Engineer: The target is a DUF4296 domain-containing protein from Sphingobacteriaceae.

Target sequence: MKHIFILLLSIFMLTACRRHAAPEGILEEKQMVEVLTDLSVVDGYMATLLYSDTLRIQGKNYYATVYKNHNTSKAVFDKSMKYYSLQPVLLDSMYSKVSKRLEAKEKRLNKIYELEQRKKTLVK

Starting minibinder sequence: MNIKEGISVIMKRWKKMRKALRKVIKANRKHGLSPKELHIAVLEAIVKYFPNLRMAELLEEVKAQ

Folding the sequences together gives this model.
Amino acid sequence: MKHIFILLLSIFMLTACRRHAAPEGILEEKQMVEVLTDLSVVDGYMATLLYSDTLRIQGKNYYATVYKNHNTSKAVFDKSMKYYSLQPVLLDSMYSKVSKRLEAKEKRLNKIYELEQRKKTLVK
Amino acid sequence: MNIKEGISVIMKRWKKMRKALRKVIKANRKHGLSPKELHIAVLEAIVKYFPNLRMAELLEEVKAQ
Repeated sequence: MKHIFILLLSIFMLTACRRHAAPEGILEEKQMVEVLTDLSVVDGYMATLLYSDTLRIQGKNYYATVYKNHNTSKAVFDKSMKYYSLQPVLLDSMYSKVSKRLEAKEKRLNKIYELEQRKKTLVK
Repeated sequence: MNIKEGISVIMKRWKKMRKALRKVIKANRKHGLSPKELHIAVLEAIVKYFPNLRMAELLEEVKAQ
């Protein structure tokens, strides 16, 4: 009786250990979160710019730089996004982590901005 | 200054996109969307707020299947 419960528990543990290795050619969850965060910063920056064909060309270069910095490619990202978009609960949890990373970036930039304003006030 | 404003803009878009995605998850639990219907709904939520991530092309591909 007790050995049967141990065996069943072991089978459950093996199933749990199998969880969530990304298939070949798909970014792992952590790397996907990091790439999404940086792509989102580029998206936000592009949204603040005036309409211009020159800025659209610059936007392509910014996205390409994100992929290069993460040792990946647009093709691998697109395939990964297709994979994760089929798993909306997992995708939402990954997006929660992206939001936390963006919030941290915003807090740091707000502090830098505040210090810059103090310098301007003191110099006058 | 554009980067600070850009992050603030994208933070608001992320909140709205996640709200839309959670509505899709709830609708799937309530009504049992087909795999194709679910995939389209997820991609529509993403494309609405992040058009530059090439999800519009994927969305059209899935619709055409």

Analyst: All the structures and outcomes we discuss are computed predictions, plausible but unverified by measurement.

Engineer: What is the expected effect on binding of changing the binder's methionine 11 to arginine?

Analyst: Likely comparable to the start, which remains the parent sequence. Arginine keeps methionine's packing against target Leu102, Glu103 and Glu106. It adds a salt bridge to Glu106, with no evident benefit.

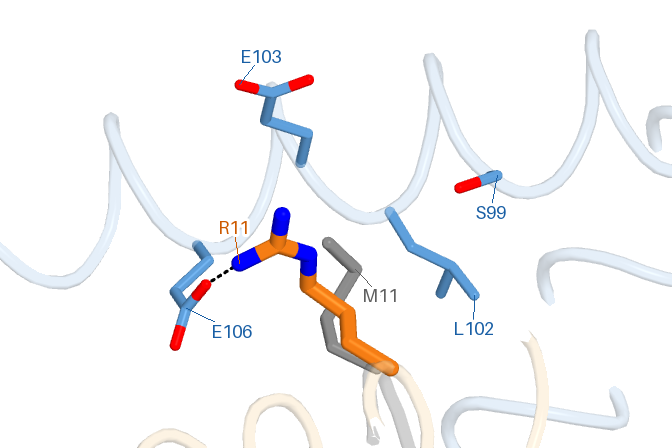
Methionine 11 to arginine, with the old side chain gray, the new one orange, and target Ser99, Leu102, Glu103 and Glu106 blue. Throughout, dashed lines are the polar contacts of just the one model drawn; a bond that most other predictions lack is treated as absent in the text.

Engineer: Does isoleucine 10 to serine strengthen or weaken the complex?

Analyst: Neither, in the prediction, so the parent sequence stands. Packing against target Ser40, Gly44 and Leu102 gives way to hydrogen bonds with Ser40, perhaps an even trade.

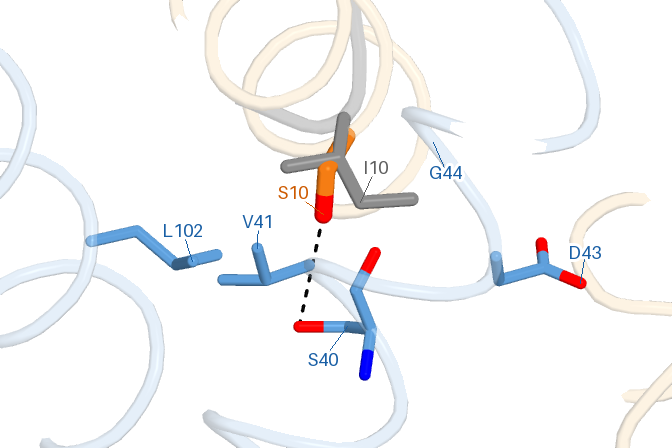
Isoleucine 10 to serine, with target Ser40, Gly44 and Leu102.

Engineer: Were the binder to carry valine 42 to tyrosine, how would it fare?

Analyst: Likely far worse. Valine, on the second helix, rests against target Ser85 and Pro88. With tyrosine the binder cannot be placed reliably, suggesting there is no room for a ring.

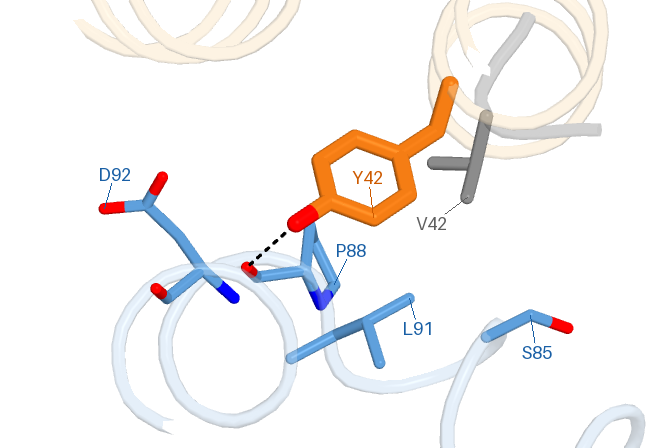
Valine 42 to tyrosine, with target Ser85, Pro88, Leu91 and Asp92.

Engineer: Would arginine 54 to aspartate hurt how the binder sticks?

Analyst: No, it's predicted to help, and this becomes the parent sequence. The loop arginine pairs with target Asp78 but sits near the positive Lys74. Aspartate pairs with Lys74 instead, plausibly turning repulsion into attraction. Nearby, binder Asn52 gains a hydrogen bond to target Asp43, and binder Leu53 meets target Phe77.

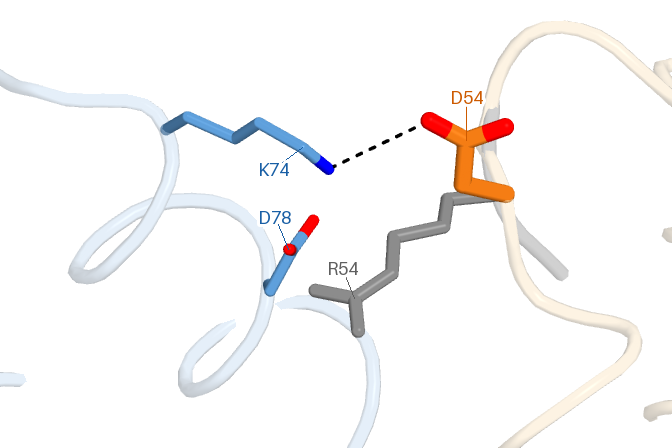
Arginine 54 to aspartate, with target Lys74 and Asp78.

Engineer: What is the expected outcome of methionine 55 to isoleucine?

Analyst: Binding is likely much impaired. Methionine, on the third helix, lies against target Asp78 and Met81, whereas isoleucine only grazes Met81. The shorter, branched side chain probably lacks the reach.

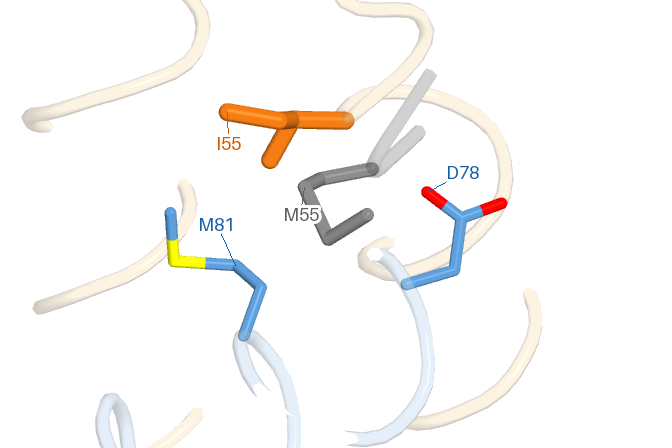
Methionine 55 to isoleucine, with target Asp78 and Met81.

Engineer: This step combines glutamate 5 to aspartate, methionine 11 to glutamine and isoleucine 25 to valine. Is the complex stronger or weaker?

Analyst: Predicted to be weaker. Glutamine hydrogen-bonds to target Ser99 but gives up packing against Glu103 and Glu106, and binder Lys4 loses its hydrogen bond to target Asn110. The other mutated positions keep their contacts, though no single mutation can be blamed.

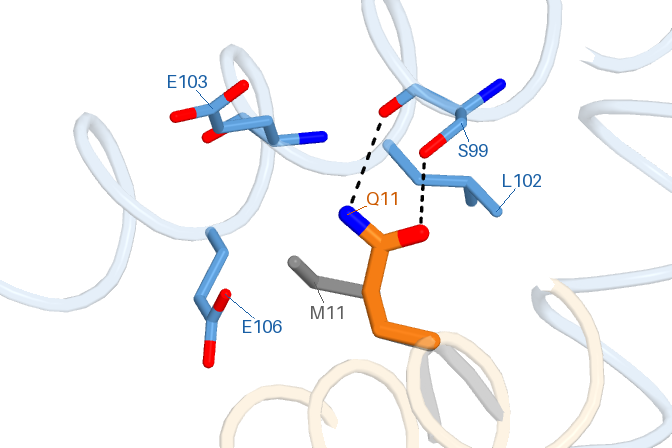
Methionine 11 to glutamine, with target Ser99, Leu102, Glu103 and Glu106.

Engineer: How would the binder fare with leucine 38 to tyrosine?

Analyst: Likely on par with the parent sequence, which stays. Either side chain sits against target Pro88, so this spot on the second helix seems to have room for a ring.

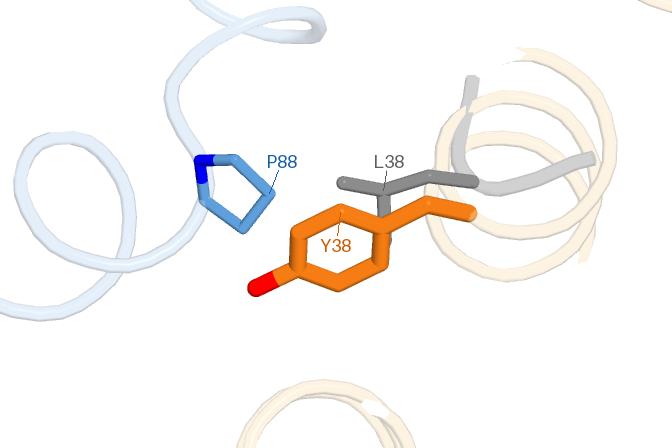
Leucine 38 to tyrosine, with target Pro88.

Engineer: Would valine 42 to lysine hurt binding?

Analyst: Yes, it's predicted to hurt badly. Valine's fit against target Ser85 and Pro88 gives way to no dependable bound arrangement. As with tyrosine, size may be the trouble, and burying a charge could add to it.

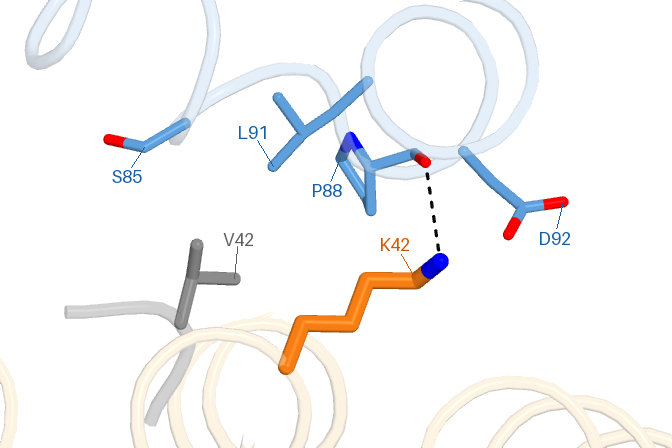
Valine 42 to lysine, with target Ser85, Pro88, Leu91 and Asp92.

Engineer: What is expected from isoleucine 7 to proline, isoleucine 10 to methionine and glutamate 61 to tryptophan together?

Analyst: Likely much poorer binding. Position 7 loses target Leu102 and Lys105 while gaining Leu109, and position 10 trades Leu102 for Gly44. Position 61 makes no lasting contact either way. Proline may distort the first helix, but this step doesn't isolate it.

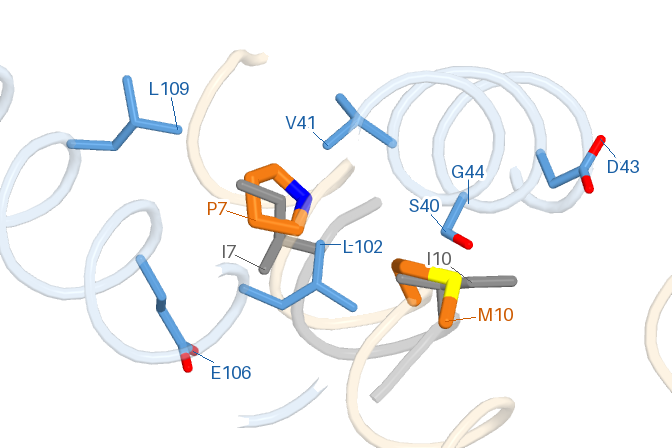
Isoleucine 7 to proline and isoleucine 10 to methionine, with target Ser40, Gly44, Leu102, Glu106 and Leu109.

Engineer: Does leucine 21 to phenylalanine strengthen or weaken the complex?

Analyst: It's predicted to weaken it greatly. From the first helix, both side chains touch target Pro88, Leu91, Asp92 and Tyr95, so the contacts don't explain the drop.

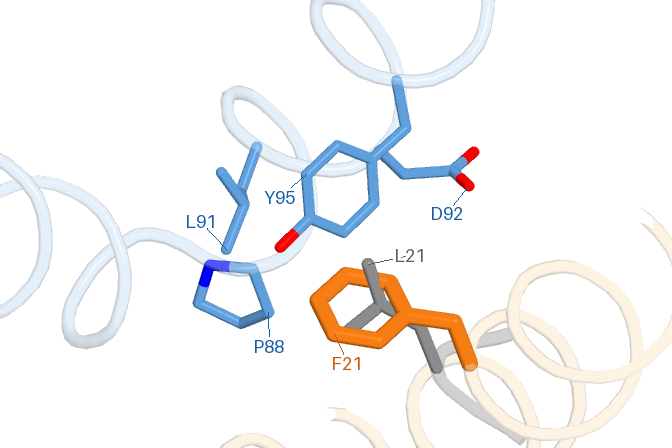
Leucine 21 to phenylalanine, with target Pro88, Leu91, Asp92 and Tyr95.

Engineer: And were the binder to carry leucine 21 to isoleucine?

Analyst: Likely far worse than the parent sequence. Isoleucine loses target Leu91 and only brushes Pro88, Asp92 and Tyr95. Taken with phenylalanine, this suggests the site needs leucine's shape as well as its hydrophobicity.

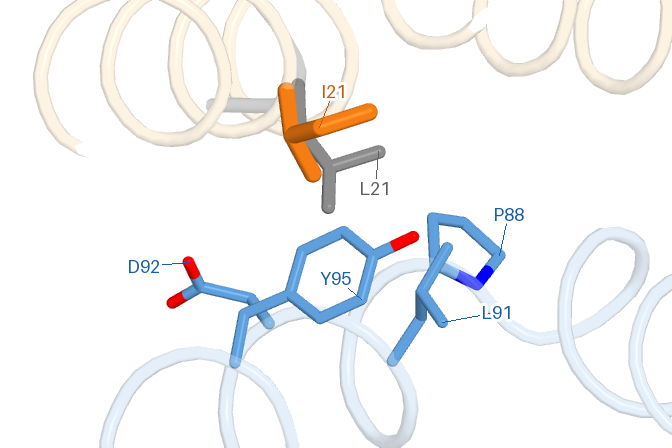
Leucine 21 to isoleucine, with target Pro88, Leu91, Asp92 and Tyr95.

Engineer: Would it hurt to combine leucine 38 to tyrosine, valine 42 to histidine and aspartate 54 to tryptophan?

Analyst: Yes, severely, by the prediction, and the binder's placement is too uncertain to read contacts. Tyrosine alone is tolerated, so suspicion falls on enlarging binder Val42, removing the charge that pairs with target Lys74, or both.

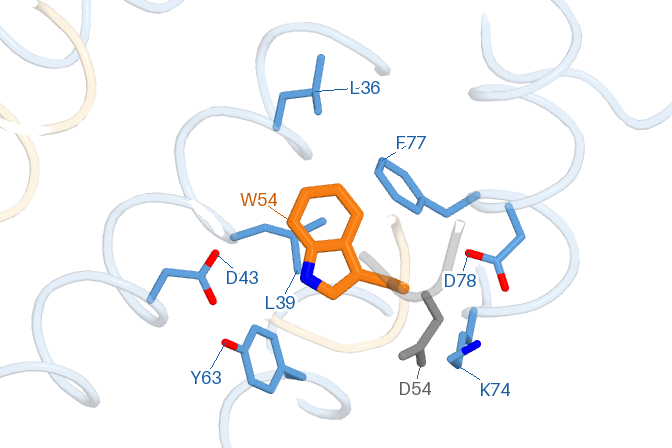
Aspartate 54 to tryptophan, with target Tyr63, Lys74, Phe77 and Asp78.

Engineer: What is the expected outcome of arginine 29 to proline, asparagine 52 to tryptophan and aspartate 54 to asparagine?

Analyst: Likely much impaired. Tryptophan keeps the hydrogen bond to target Asp43 and shifts its packing from Tyr63 to Leu39, Ser40 and Asp43. Position 54 loses the salt bridge to target Lys74, and proline, which drops a faint contact with target Val89, may strain the first helix. Their shares can't be separated.

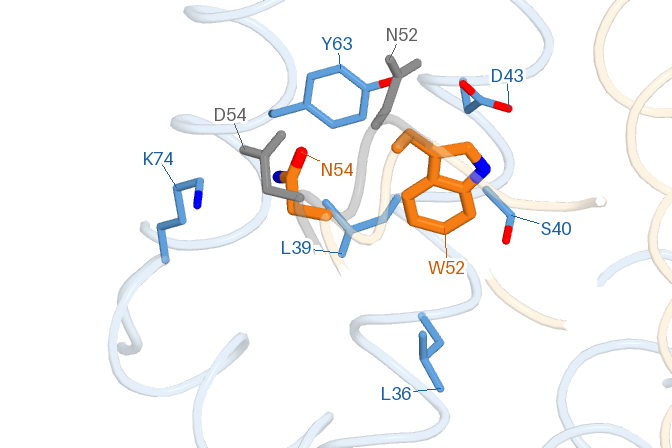
Asparagine 52 to tryptophan and aspartate 54 to asparagine, with target Leu39, Ser40, Asp43, Tyr63 and Lys74.

Engineer: Do isoleucine 10 to arginine, arginine 18 to phenylalanine and aspartate 54 to glutamate strengthen or weaken the complex?

Analyst: Together they're predicted to weaken it sharply. Glutamate preserves the salt bridge to target Lys74, but position 10 trades target Leu102 for Asp43, and position 18 loses both the Asp92 salt bridge and packing against Tyr95. Which change matters most is unresolved.

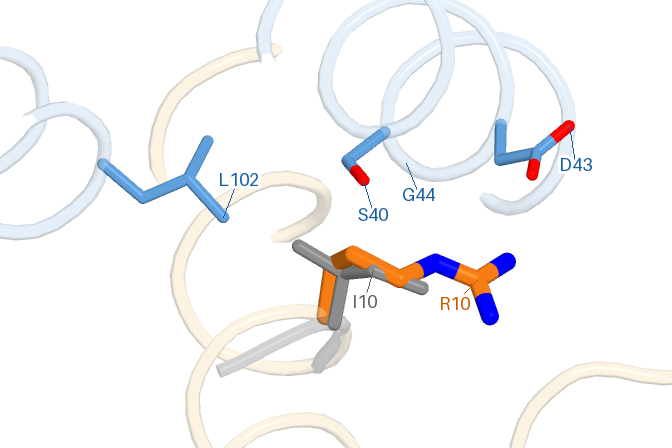
Isoleucine 10 to arginine, with target Ser40, Asp43, Gly44 and Leu102.

Engineer: How would the binder fare with serine 8 to asparagine?

Analyst: Likely on par, so the parent sequence is kept. Both side chains merely skim target Glu106.

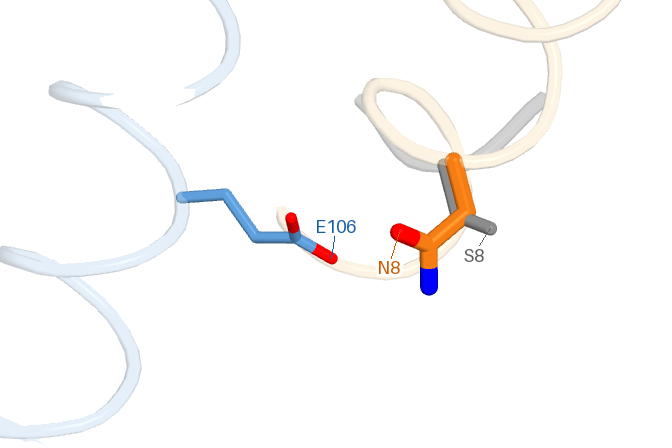
Serine 8 to asparagine, with target Glu106.

Engineer: Would serine 8 to lysine, methionine 11 to arginine and tryptophan 14 to isoleucine hurt?

Analyst: No, they're predicted to help a great deal, and all three enter the parent sequence. Lysine packs against target Glu106, and arginine forms a salt bridge with it. Isoleucine keeps target Tyr95 but gives up tryptophan's contacts with Ser40, Val98 and Leu102, while binder Phe50 now reaches Tyr95. Less bulk may let the binder settle better, but the credit belongs to the set: arginine alone makes little difference in the starting design.

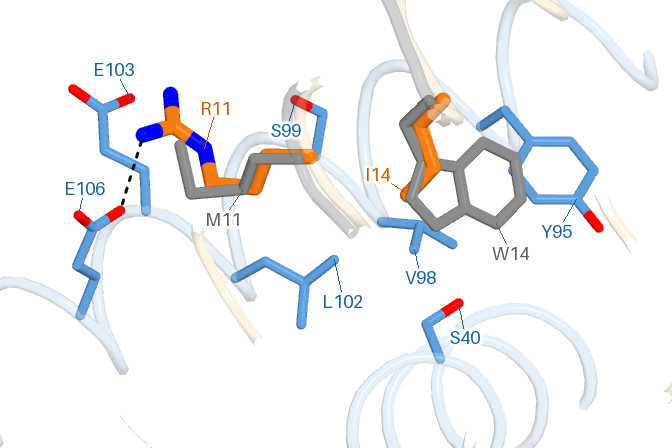
Tryptophan 14 to isoleucine and methionine 11 to arginine, with target Ser40, Tyr95, Leu102 and Glu106.

Engineer: What is expected from arginine 18 to leucine?

Analyst: Likely comparable binding, and the parent sequence stays. Leucine loses the salt bridge to target Asp92 but packs against Asp92 and Tyr95, while binder Arg22 gains a hydrogen bond to target Ser96. That salt bridge seems dispensable.

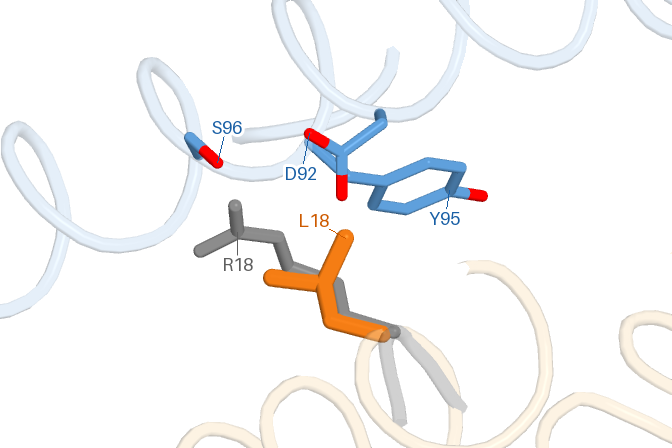
Arginine 18 to leucine, with target Asp92, Tyr95 and Ser96.

Engineer: Do arginine 11 to lysine, histidine 39 to leucine and leucine 53 to proline strengthen or weaken the complex?

Analyst: Neither is predicted, so they aren't carried forward. Lysine forms salt bridges with target Glu103 and Glu106. Position 39 leaves target Ser85 and Leu86 for Lys82, and position 53 keeps target Tyr63 while swapping Phe77 for Lys60. Gains and losses may cancel.

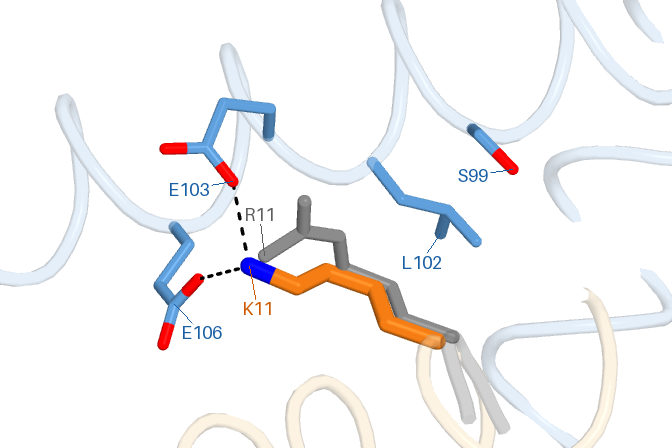
Arginine 11 to lysine, with target Leu102, Glu103 and Glu106.

Engineer: Which design ranks best overall?

Analyst: The one carrying serine 8 to lysine, methionine 11 to arginine, tryptophan 14 to isoleucine and arginine 54 to aspartate. It is predicted to bind far better than the start, with a confidently modelled interface.

Its sequence: MNIKEGIKVIRKRIKKMRKALRKVIKANRKHGLSPKELHIAVLEAIVKYFPNLDMAELLEEVKAQ

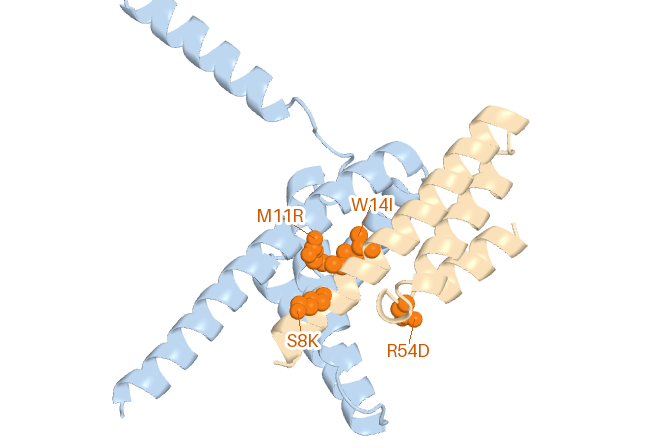
The whole final complex, with the target pale blue, the binder pale orange and side chains that differ from the start as orange spheres.

Engineer: So what does this target want from a binder?

Analyst: The predictions favor closely fitted hydrophobic side chains: binder Leu21 against target Pro88, Leu91 and Asp92, a small Val42 against target Ser85 and Pro88, and a long, flexible Met55 against target Asp78 and Met81. They also favor aspartate at binder position 54, facing target Lys74. On the first helix, they favor a combination of positive side chains at 8 and 11, near target Glu106, with isoleucine at 14 against target Tyr95.

Binder positions 10, 18 and 38 look more forgiving, accepting serine, leucine and tyrosine respectively. The predictions argue against larger side chains at 42, reshaping Leu21, isoleucine at 55, a positive charge beside target Lys74 and, less certainly, proline in the first helix.